# A minibinder against citrate lyase holo-[acyl-carrier protein] synthase

The binder covered a varied surface of bacterial citrate lyase holo-[acyl-carrier protein] synthase: a helix bearing hydrophobic and charged side chains, a proline-glycine loop, and an arginine-rich patch. It began as a 65-residue design that met this surface with a helix and four strands. All structures and binding effects described here were computed, not measured.

Target sequence: MMFDTGEIQEIEDILIHKEQRANLQSNLLSKYPNSSLMVFTLNIPGPIKNNPMIEQVFRQGQQSIQQMFLKKQVEMTYTKEINLPSGLDWYVIVTEAPLNLKKWLVTLEEQDALGRLFDLDVLFKKGEQITIVSRQALNHGERPCFICGKSAKICARNRTHTVKEMQKKIEQMVAGPLKGALKNA

Starting binder: SLLAKLKEKLKQFDDAENYEQIDLYDFEDDGNFVATVKNKYGKKGKKFTVHILIDGDEVTLTVEQ

A model of the two together, with the target as the first chain:
């Protein structure tokens, strides 16, 4: 099914990818110090971080984000995509205020059919420091777990749900939006 | 680096050099996740499940077996 194909990633691959993301975030905000940086990734449990079906989820998220930017009349000053077995990342620089941008992206996460799989970070420079806009800054609660509705952070930290349970839920979530792709196993 | 910190933390476990399974729970903007490892001497059927928590630039390991 959705998680039966792709290169198995080890923890080293994931940690290298996260470090590369942090370096690119820093580099982009040094180059665009008065802009907001959006970083789009997917919440994908387990050792398969990228394959054709996962990429389809990512492309639908990009399309939804681009449609939102078009509607808000926001220009993307710079974009960069990373597409590796260790994950898919999309970096977008915009001039919109970081709090406004985060507010729109949280709404997209909550309303899009696949939005619970989206991880939409907003970063900006505050003086010399790189700052991430939190959901708390918007008076939003923590991101809910898509299995039980409790805090996703607490569920992940406690391993409340197995990888297999989470993957099965994700397959159910994508079945409508990704018709045919899921059944082409 | 996070990888270097992980390697240093793993030195507290004898022969924990191989990773056979990674369970990653990355539902956070800060990249918190959990993985498991297998000791290379696990050829005798012994395995170590290590929960690896990445919280920003901090690495925390918890052993379950």
């Amino acid at each position: 099914m959705m998680f039966d194909t792709g290169e198995i990633q080890e923890i080293e691959d994931i940690l290298i990818h996260k470090e590369q993301r942090a370096n690119l975030q820093s580099n982009l905000l040094s180059k665009y110090p008065n802009s907001s940086l959006m970083v789009f990734t997917l919440n994908i449990p387990g050792p398969i971080k990228n394959n054709p079906m996962i990429e389809q989820v990512f492309r639908q998220g990009q399309q939804s984000i681009q449609q939102m930017f078009l509607k808000k009349q926001v220009e993307m000053t710079y974009t960069k995509e990373i597409n590796l077995p260790s994950g898919l990342d999309w970096y977008v620089i915009v001039t919109e205020a970081p709090l406004n941008l985060k507010k729109w992206l949280v709404t997209l996460e909550e309303q899009d059919a696949l939005g619970r799989l989206f991880d939409l970070d907003v970063l900006f420079k505050k003086g010399e420091q790189i700052t991430i806009v939190s959901r708390q800054a918007l008076n939003h609660g923590e991101r809910p777990c898509f299995i039980c509705g409790k805090s996703a952070k607490i569920c992940a930290r406690n391993r409340t749900h197995t990888v297999k349970e989470m993957q099965k839920k994700i397959e159910q979530m994508v079945a409508g939006p990704l018709k045919g792709a899921l059944k082409n196993a | 680096s996070l990888l270097a910190k992980l390697k240093e933390k793993l030195k507290q476990f004898d022969d924990a050099e191989n990773y056979e399974q990674i369970d990653l729970y990355d539902f956070e903007d800060d990249g918190n996740f959990v993985a498991t490892v297998k000791n290379k001497y696990g050829k005798k059927g012994k395995k170590f499940t290590v929960h690896i928590l990445i919280d920003g630039d901090e690495v925390t390991l918890t052993v379950e077996q």

## Strand 2 and its neighbours

The first mutant combined Leu24Lys, Asp29Leu and Phe33Pro. Leu24 had touched target Ile14 and Lys49, Asp29 lay near target Asp119 and Asp121, and Phe33 covered target Ile11, Leu15 and Lys18. Modelled with the target, the mutant seemed a far weaker binder than the start. It could not be placed reliably. Lost hydrophobic contact or a strand broken by proline may have outweighed any relief of charge repulsion.

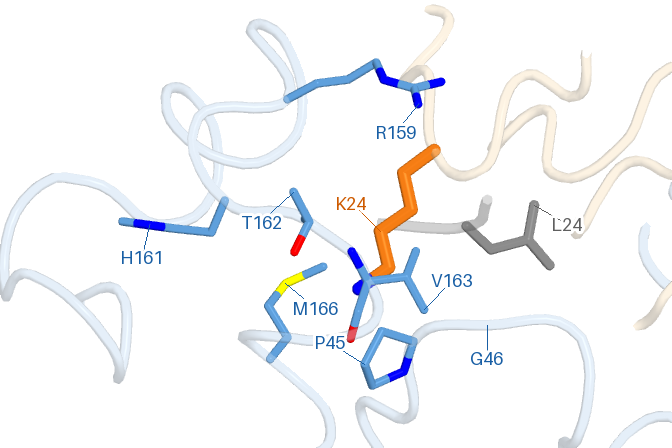
Leu24Lys is overlaid on the earlier pose near target Pro45, Gly46 and Val163, with the old side chain gray, the new one orange and target residues blue. Here and below, any dashes link polar atoms that lie close in one sampled model; a bond that most other predictions lack is treated as absent in the text.

Tyr25Lys replaced a ring that rested against target Arg159, Val163 and Met166 and hydrogen-bonded to the target's His161 backbone. Under this mutation, predicted affinity went down. No dependable pose emerged, and lysine alone probably could not replace the ring's contacts.

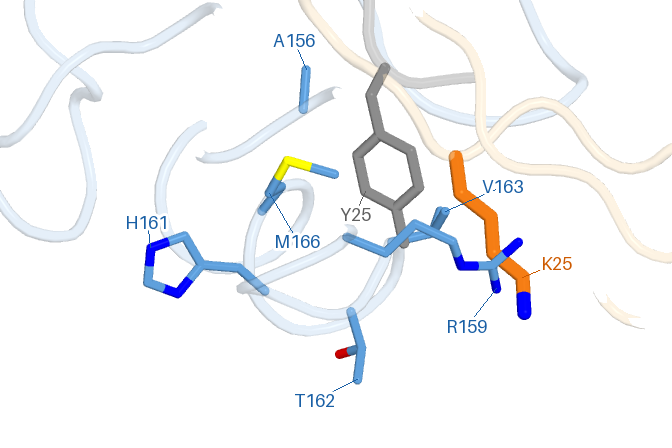
Tyr25Lys is overlaid on the earlier pose near target Arg159, His161, Val163 and Met166.

## The helix and the face of the sheet

Leu2Lys changed a helix residue that only grazed target Leu15. With lysine swapped in, the mutant was predicted to bind much like the start. Lys2 found no lasting partner and nearby contacts rearranged, suggesting that the leucine had contributed little.

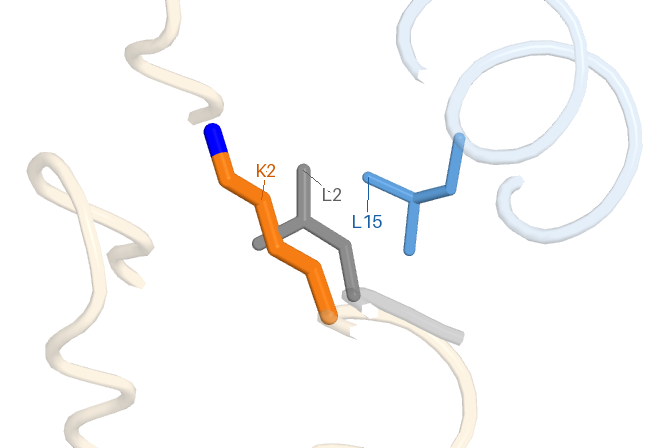
Leu2Lys is shown beside target Leu15.

Lys7Pro came with Leu53Trp. Lys7, in the helix, had brushed target Glu12, while Leu53, on strand 4, leaned on target Arg157. The modelled complex was likely looser than the starting one. Its pose was uncertain; proline may have disrupted the helix, or tryptophan may have been too bulky.

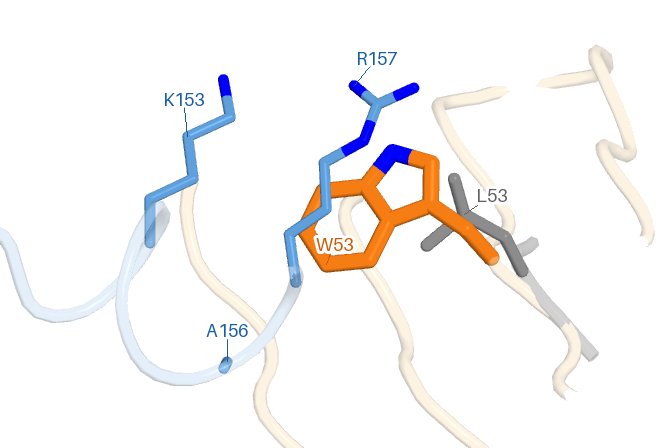
Leu53Trp is shown with target Lys153, Ala156 and Arg157.

Tyr25Arg removed the ring from target Arg159, Val163 and Met166, while Ala35Leu enlarged a strand 3 residue that scarcely reached target Ile11. As for this pair, predicted binding was about as good as before, and the start remained the best design so far. Arg25 kept only target Val163, and Leu35 packed against target Ile11, so a gain may have offset a loss.

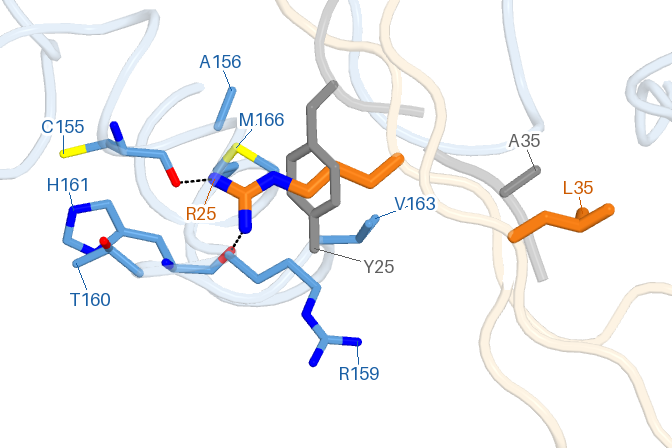
The Tyr25Arg, Ala35Leu mutant is shown with target Arg159, Val163 and Met166.

Leu2Met, Asn18Phe and Ile52Tyr came together. Leu2 had grazed target Leu15, Asn18 on strand 1 had no steady partner, and Ile52 on strand 4 touched target Ile11. When binding was computed, the mutant bound more strongly than the start, and all three mutations were carried forward. Met2 lay against target Leu15, Lys18 and Glu19, Tyr52 kept target Ile11, and Phe18 stayed unengaged. Binder Tyr19 and Gln21 gained hydrogen bonds to target Glu12 and the Ile11 backbone. A better fit along the target helix was plausible, though no single mutation could be credited.

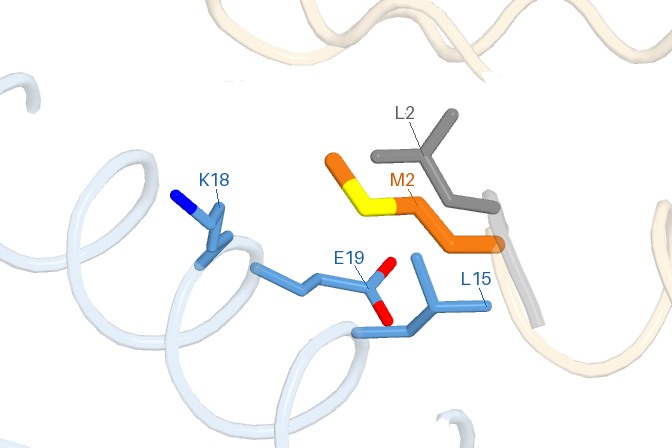
Leu2Met is shown with target Leu15, Lys18 and Glu19.

## Strands 1 and 2 and the loops

The next mutant carried Gln21Tyr, Glu28Phe and Asp57Ile. Gln21 had touched target Glu10 and bonded to the Ile11 backbone, Glu28 had a hydrogen bond to target Asn43 and a salt bridge to target Arg143, and Asp57 skimmed target Ala22. In the modelled complex it appeared a far weaker binder. No convincing pose remained, perhaps because the aromatic rings could not reproduce those polar contacts.

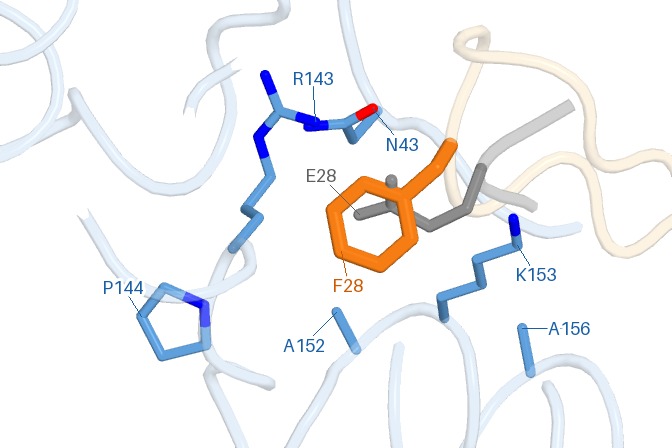
Glu28Phe is shown with target Asn43, Arg143, Ala152 and Ala156.

Met2Leu and Gln21Glu altered the helix contact with target Leu15, Lys18 and Glu19 and the strand contact with target Glu10 and Ile11. Under these mutations, computed affinity fell. Leu2 kept methionine's partners and Glu21 kept the backbone hydrogen bond, but its negative charge now sat beside target Glu10, making repulsion the likelier cause.

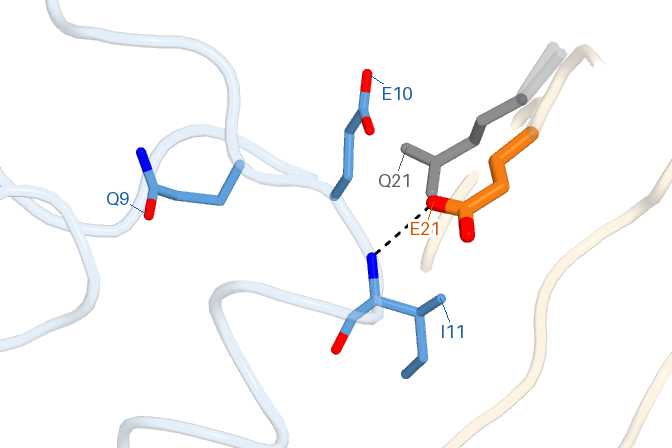
Gln21Glu is shown with target Gln9, Glu10 and Ile11.

Gln21His, Leu24Ser and Gly56Phe changed the same glutamine, a loop leucine now resting on target Pro47, and a loop glycine just reaching target Ala22. Swapping these in gave a far weaker predicted binder. Its placement was unreliable, so lost leucine packing or a strained loop without glycine could only be suspected.

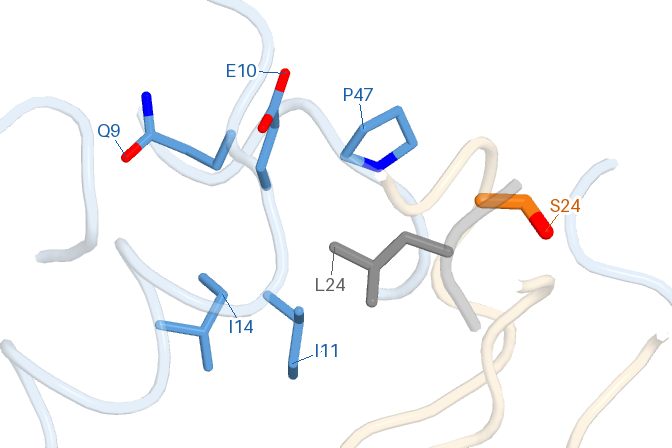
Leu24Ser is shown with target Glu10, Ile11, Ile14 and Pro47.

Met2Trp, Phe27Tyr and Tyr52Gln followed. Met2 had contacted target Leu15, Lys18 and Glu19; Phe27 sat among target Asn43, Pro45, Phe146, Ala156 and Met166; and Tyr52 covered target Ile11. Binding was expected to be far looser than in the best design so far. The pose shifted: Trp2 left target Leu15, Tyr27 touched only target Ala152 and Ala156, and Gln52 lost target Ile11. Poorer hydrophobic packing probably contributed.

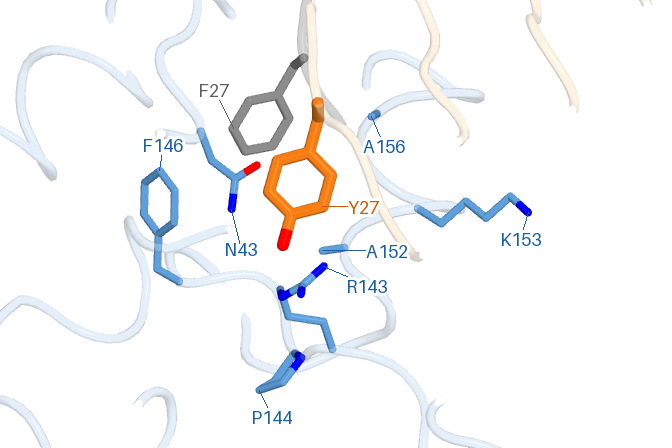
Phe27Tyr is shown with target Asn43, Phe146, Ala152 and Ala156.

## The target helix and the arginine-rich patch

Asn39Arg changed a strand 3 residue with no steady target contact. With this mutation alone, the binder ended up binding far better in the prediction, and it became the best design so far. Arg39 formed a salt bridge with target Glu12, and the pose moved, bringing binder Leu3 onto target Leu15 and binder Leu24 onto target Glu10 and Ile11. The long, positive side chain apparently suited this acidic stretch, and the repacking may have added to the gain.

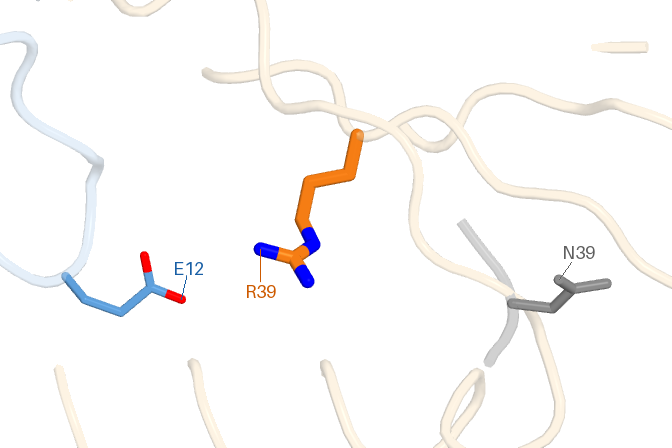
Asn39Arg is shown with target Glu12, with the old binder overlaid on the new pose.

Leu3Asn, Gln21Asp and Arg39Tyr were combined next. Leu3 had covered target Glu12, Leu15 and Ile16, Gln21 touched target Glu10 and Ile11, and Arg39 paired with target Glu12. On assessment, modelled binding was far less strong. Asn3 bonded to the target's Glu12 backbone but lost Ile16, Asp21 disengaged, and Tyr39 hardly reached the target. Losing both packing and the salt bridge was the likely cost.

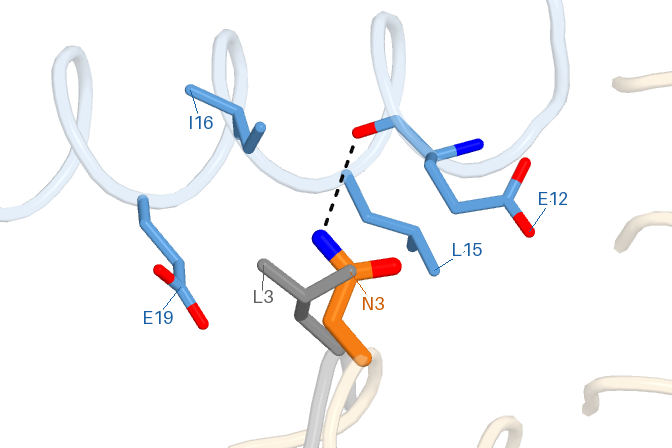
Leu3Asn is shown with target Glu12, Leu15, Ile16 and Glu19.

Phe27Tyr returned alongside Asp55Thr. Phe27 now lay among target Asn43, Arg143, Ala152, Lys153 and Ala156, and Asp55 on strand 4 formed a salt bridge with target Arg157. Modelled in complex, the mutant seemed no different as a binder and was not kept. Tyr27 retained the packing and added a hydrogen bond to target Arg143, possibly balancing the salt bridge that Thr55 gave up.

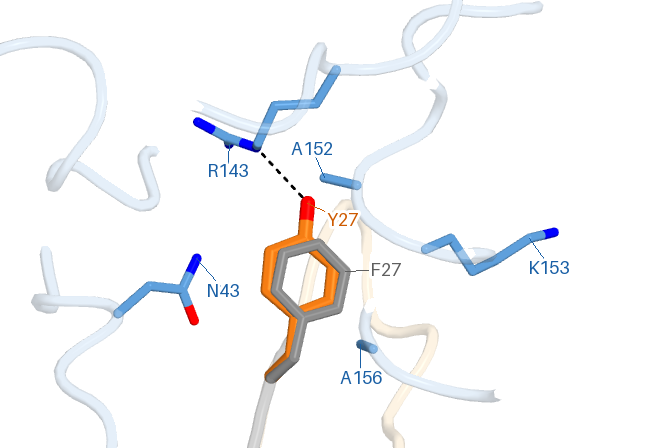
Phe27Tyr is shown with target Asn43, Arg143 and Ala156.

Ser1Tyr, Leu3Lys and Val34Tyr came as a set. Ser1 had hydrogen-bonded to target Glu19, Leu3 covered target Glu12, Leu15 and Ile16, and Val34 on strand 3 touched target Ala156 and Arg157. Under these mutations, predicted affinity dropped steeply. In a shifted pose, Tyr1 had no partner, Lys3 kept only target Glu12, and Tyr34 moved to target Arg159. Lysine seemed a poor match for the target's hydrophobic Leu15 and Ile16, although its effect was not isolated.

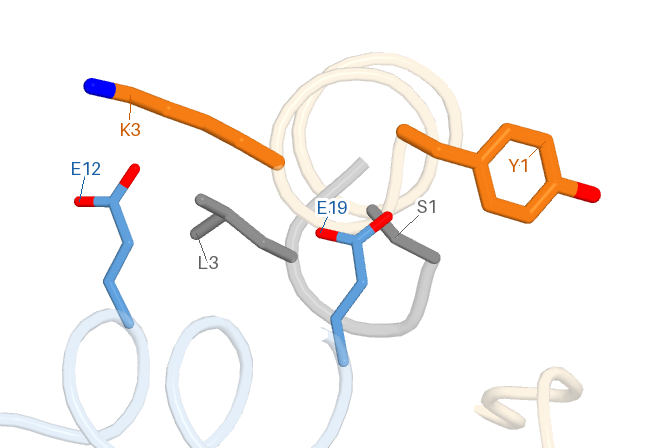
Leu3Lys and Ser1Tyr are shown with target Glu12 and Glu19, with the old binder overlaid on the new pose.

## Around target Ile11 and Leu15

Lys7Gln altered a helix residue that by now had no lasting target contact. With glutamine swapped in, the design was predicted to be a weaker binder. Gln7 had no partner either, yet the pose shifted and binder Leu3 and Leu24 lost the packing gained with Arg39. Direct contacts did not explain the shift.

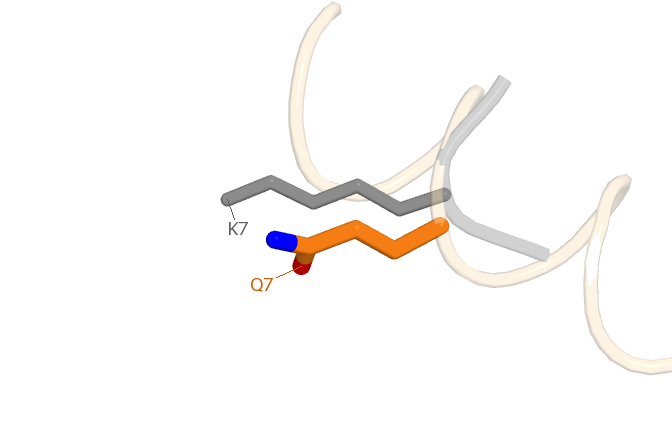
Lys7Gln is shown with no target residue close enough to draw.

Gly42Arg was paired with Ile54Val. Gly42 on strand 3 had no steady partner, while Ile54 on strand 4 touched target Ile11 and Leu15. The computed complex was likely tighter than that of the best design so far, and both mutations were kept. Arg42 made no stable contact and Val54 only skimmed its former partners, but binder Leu10, Gln21 and Asn32 gained contacts with target Glu12, Gln9 and Lys153, respectively. The binder may have settled differently; contacts at the mutated positions did not explain the gain.

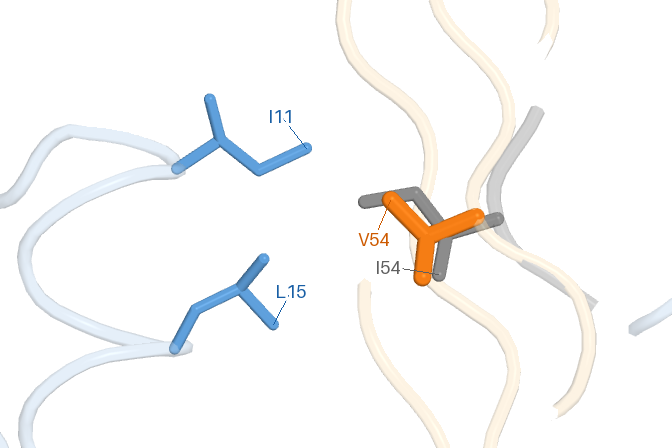
Ile54Val is shown with target Ile11 and Leu15.

Leu3Ala, Leu6Val and Phe18Ile each reduced a side chain. Leu3 had covered target Leu15, Ile16 and Glu19, Leu6 covered target Ile11, Glu12 and Leu15, and Phe18 brushed target Glu10. As for this mutant, predicted binding ended up far worse. No trustworthy pose was found, plausibly because the shortened helix side chains no longer reached the target's hydrophobic ridge.

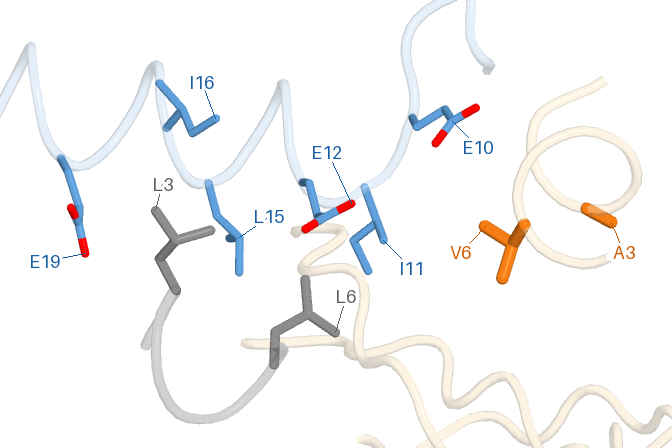
Leu3Ala and Leu6Val are overlaid on the earlier pose near target Ile11, Leu15 and Ile16.

## The whole interface

The best design overall carried Leu2Met, Asn18Phe, Asn39Arg, Gly42Arg, Ile52Tyr and Ile54Val. It had a confidently modelled interface and was predicted to bind far better than the start.

Final binder: SMLAKLKEKLKQFDDAEFYEQIDLYDFEDDGNFVATVKRKYRKKGKKFTVHYLVDGDEVTLTVEQ

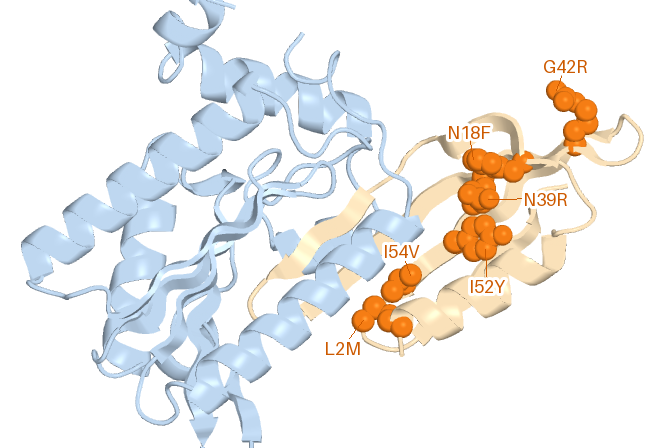
The final complex is shown with the target pale blue, the binder pale orange and the side chains that differ from the start as orange spheres.

The predictions favored hydrophobic cover for target Ile11, Ile14, Leu15 and Ile16, supplied by binder Met2, Leu3, Leu6, Leu24 and Phe33. Beside the target's acidic Glu10 and Glu12, they favored neutral, hydrogen-bonding Gln21 and positive Arg39, which gave the clearest single gain and finally paired with target Glu10. At the arginine-rich patch, binder Tyr25 and Phe27 supplied aromatic packing and Asp55 a salt bridge, though Arg25, Tyr27 and Thr55 were tolerated in certain combinations.

The predictions disfavored lysine at binder position 25 and glutamine in place of Lys7, despite that residue's lack of steady contact. With less certainty, because the mutations came in groups, they also argued against acids at position 21, prolines within the helix or strands, and small or polar replacements for the leucines facing the target helix.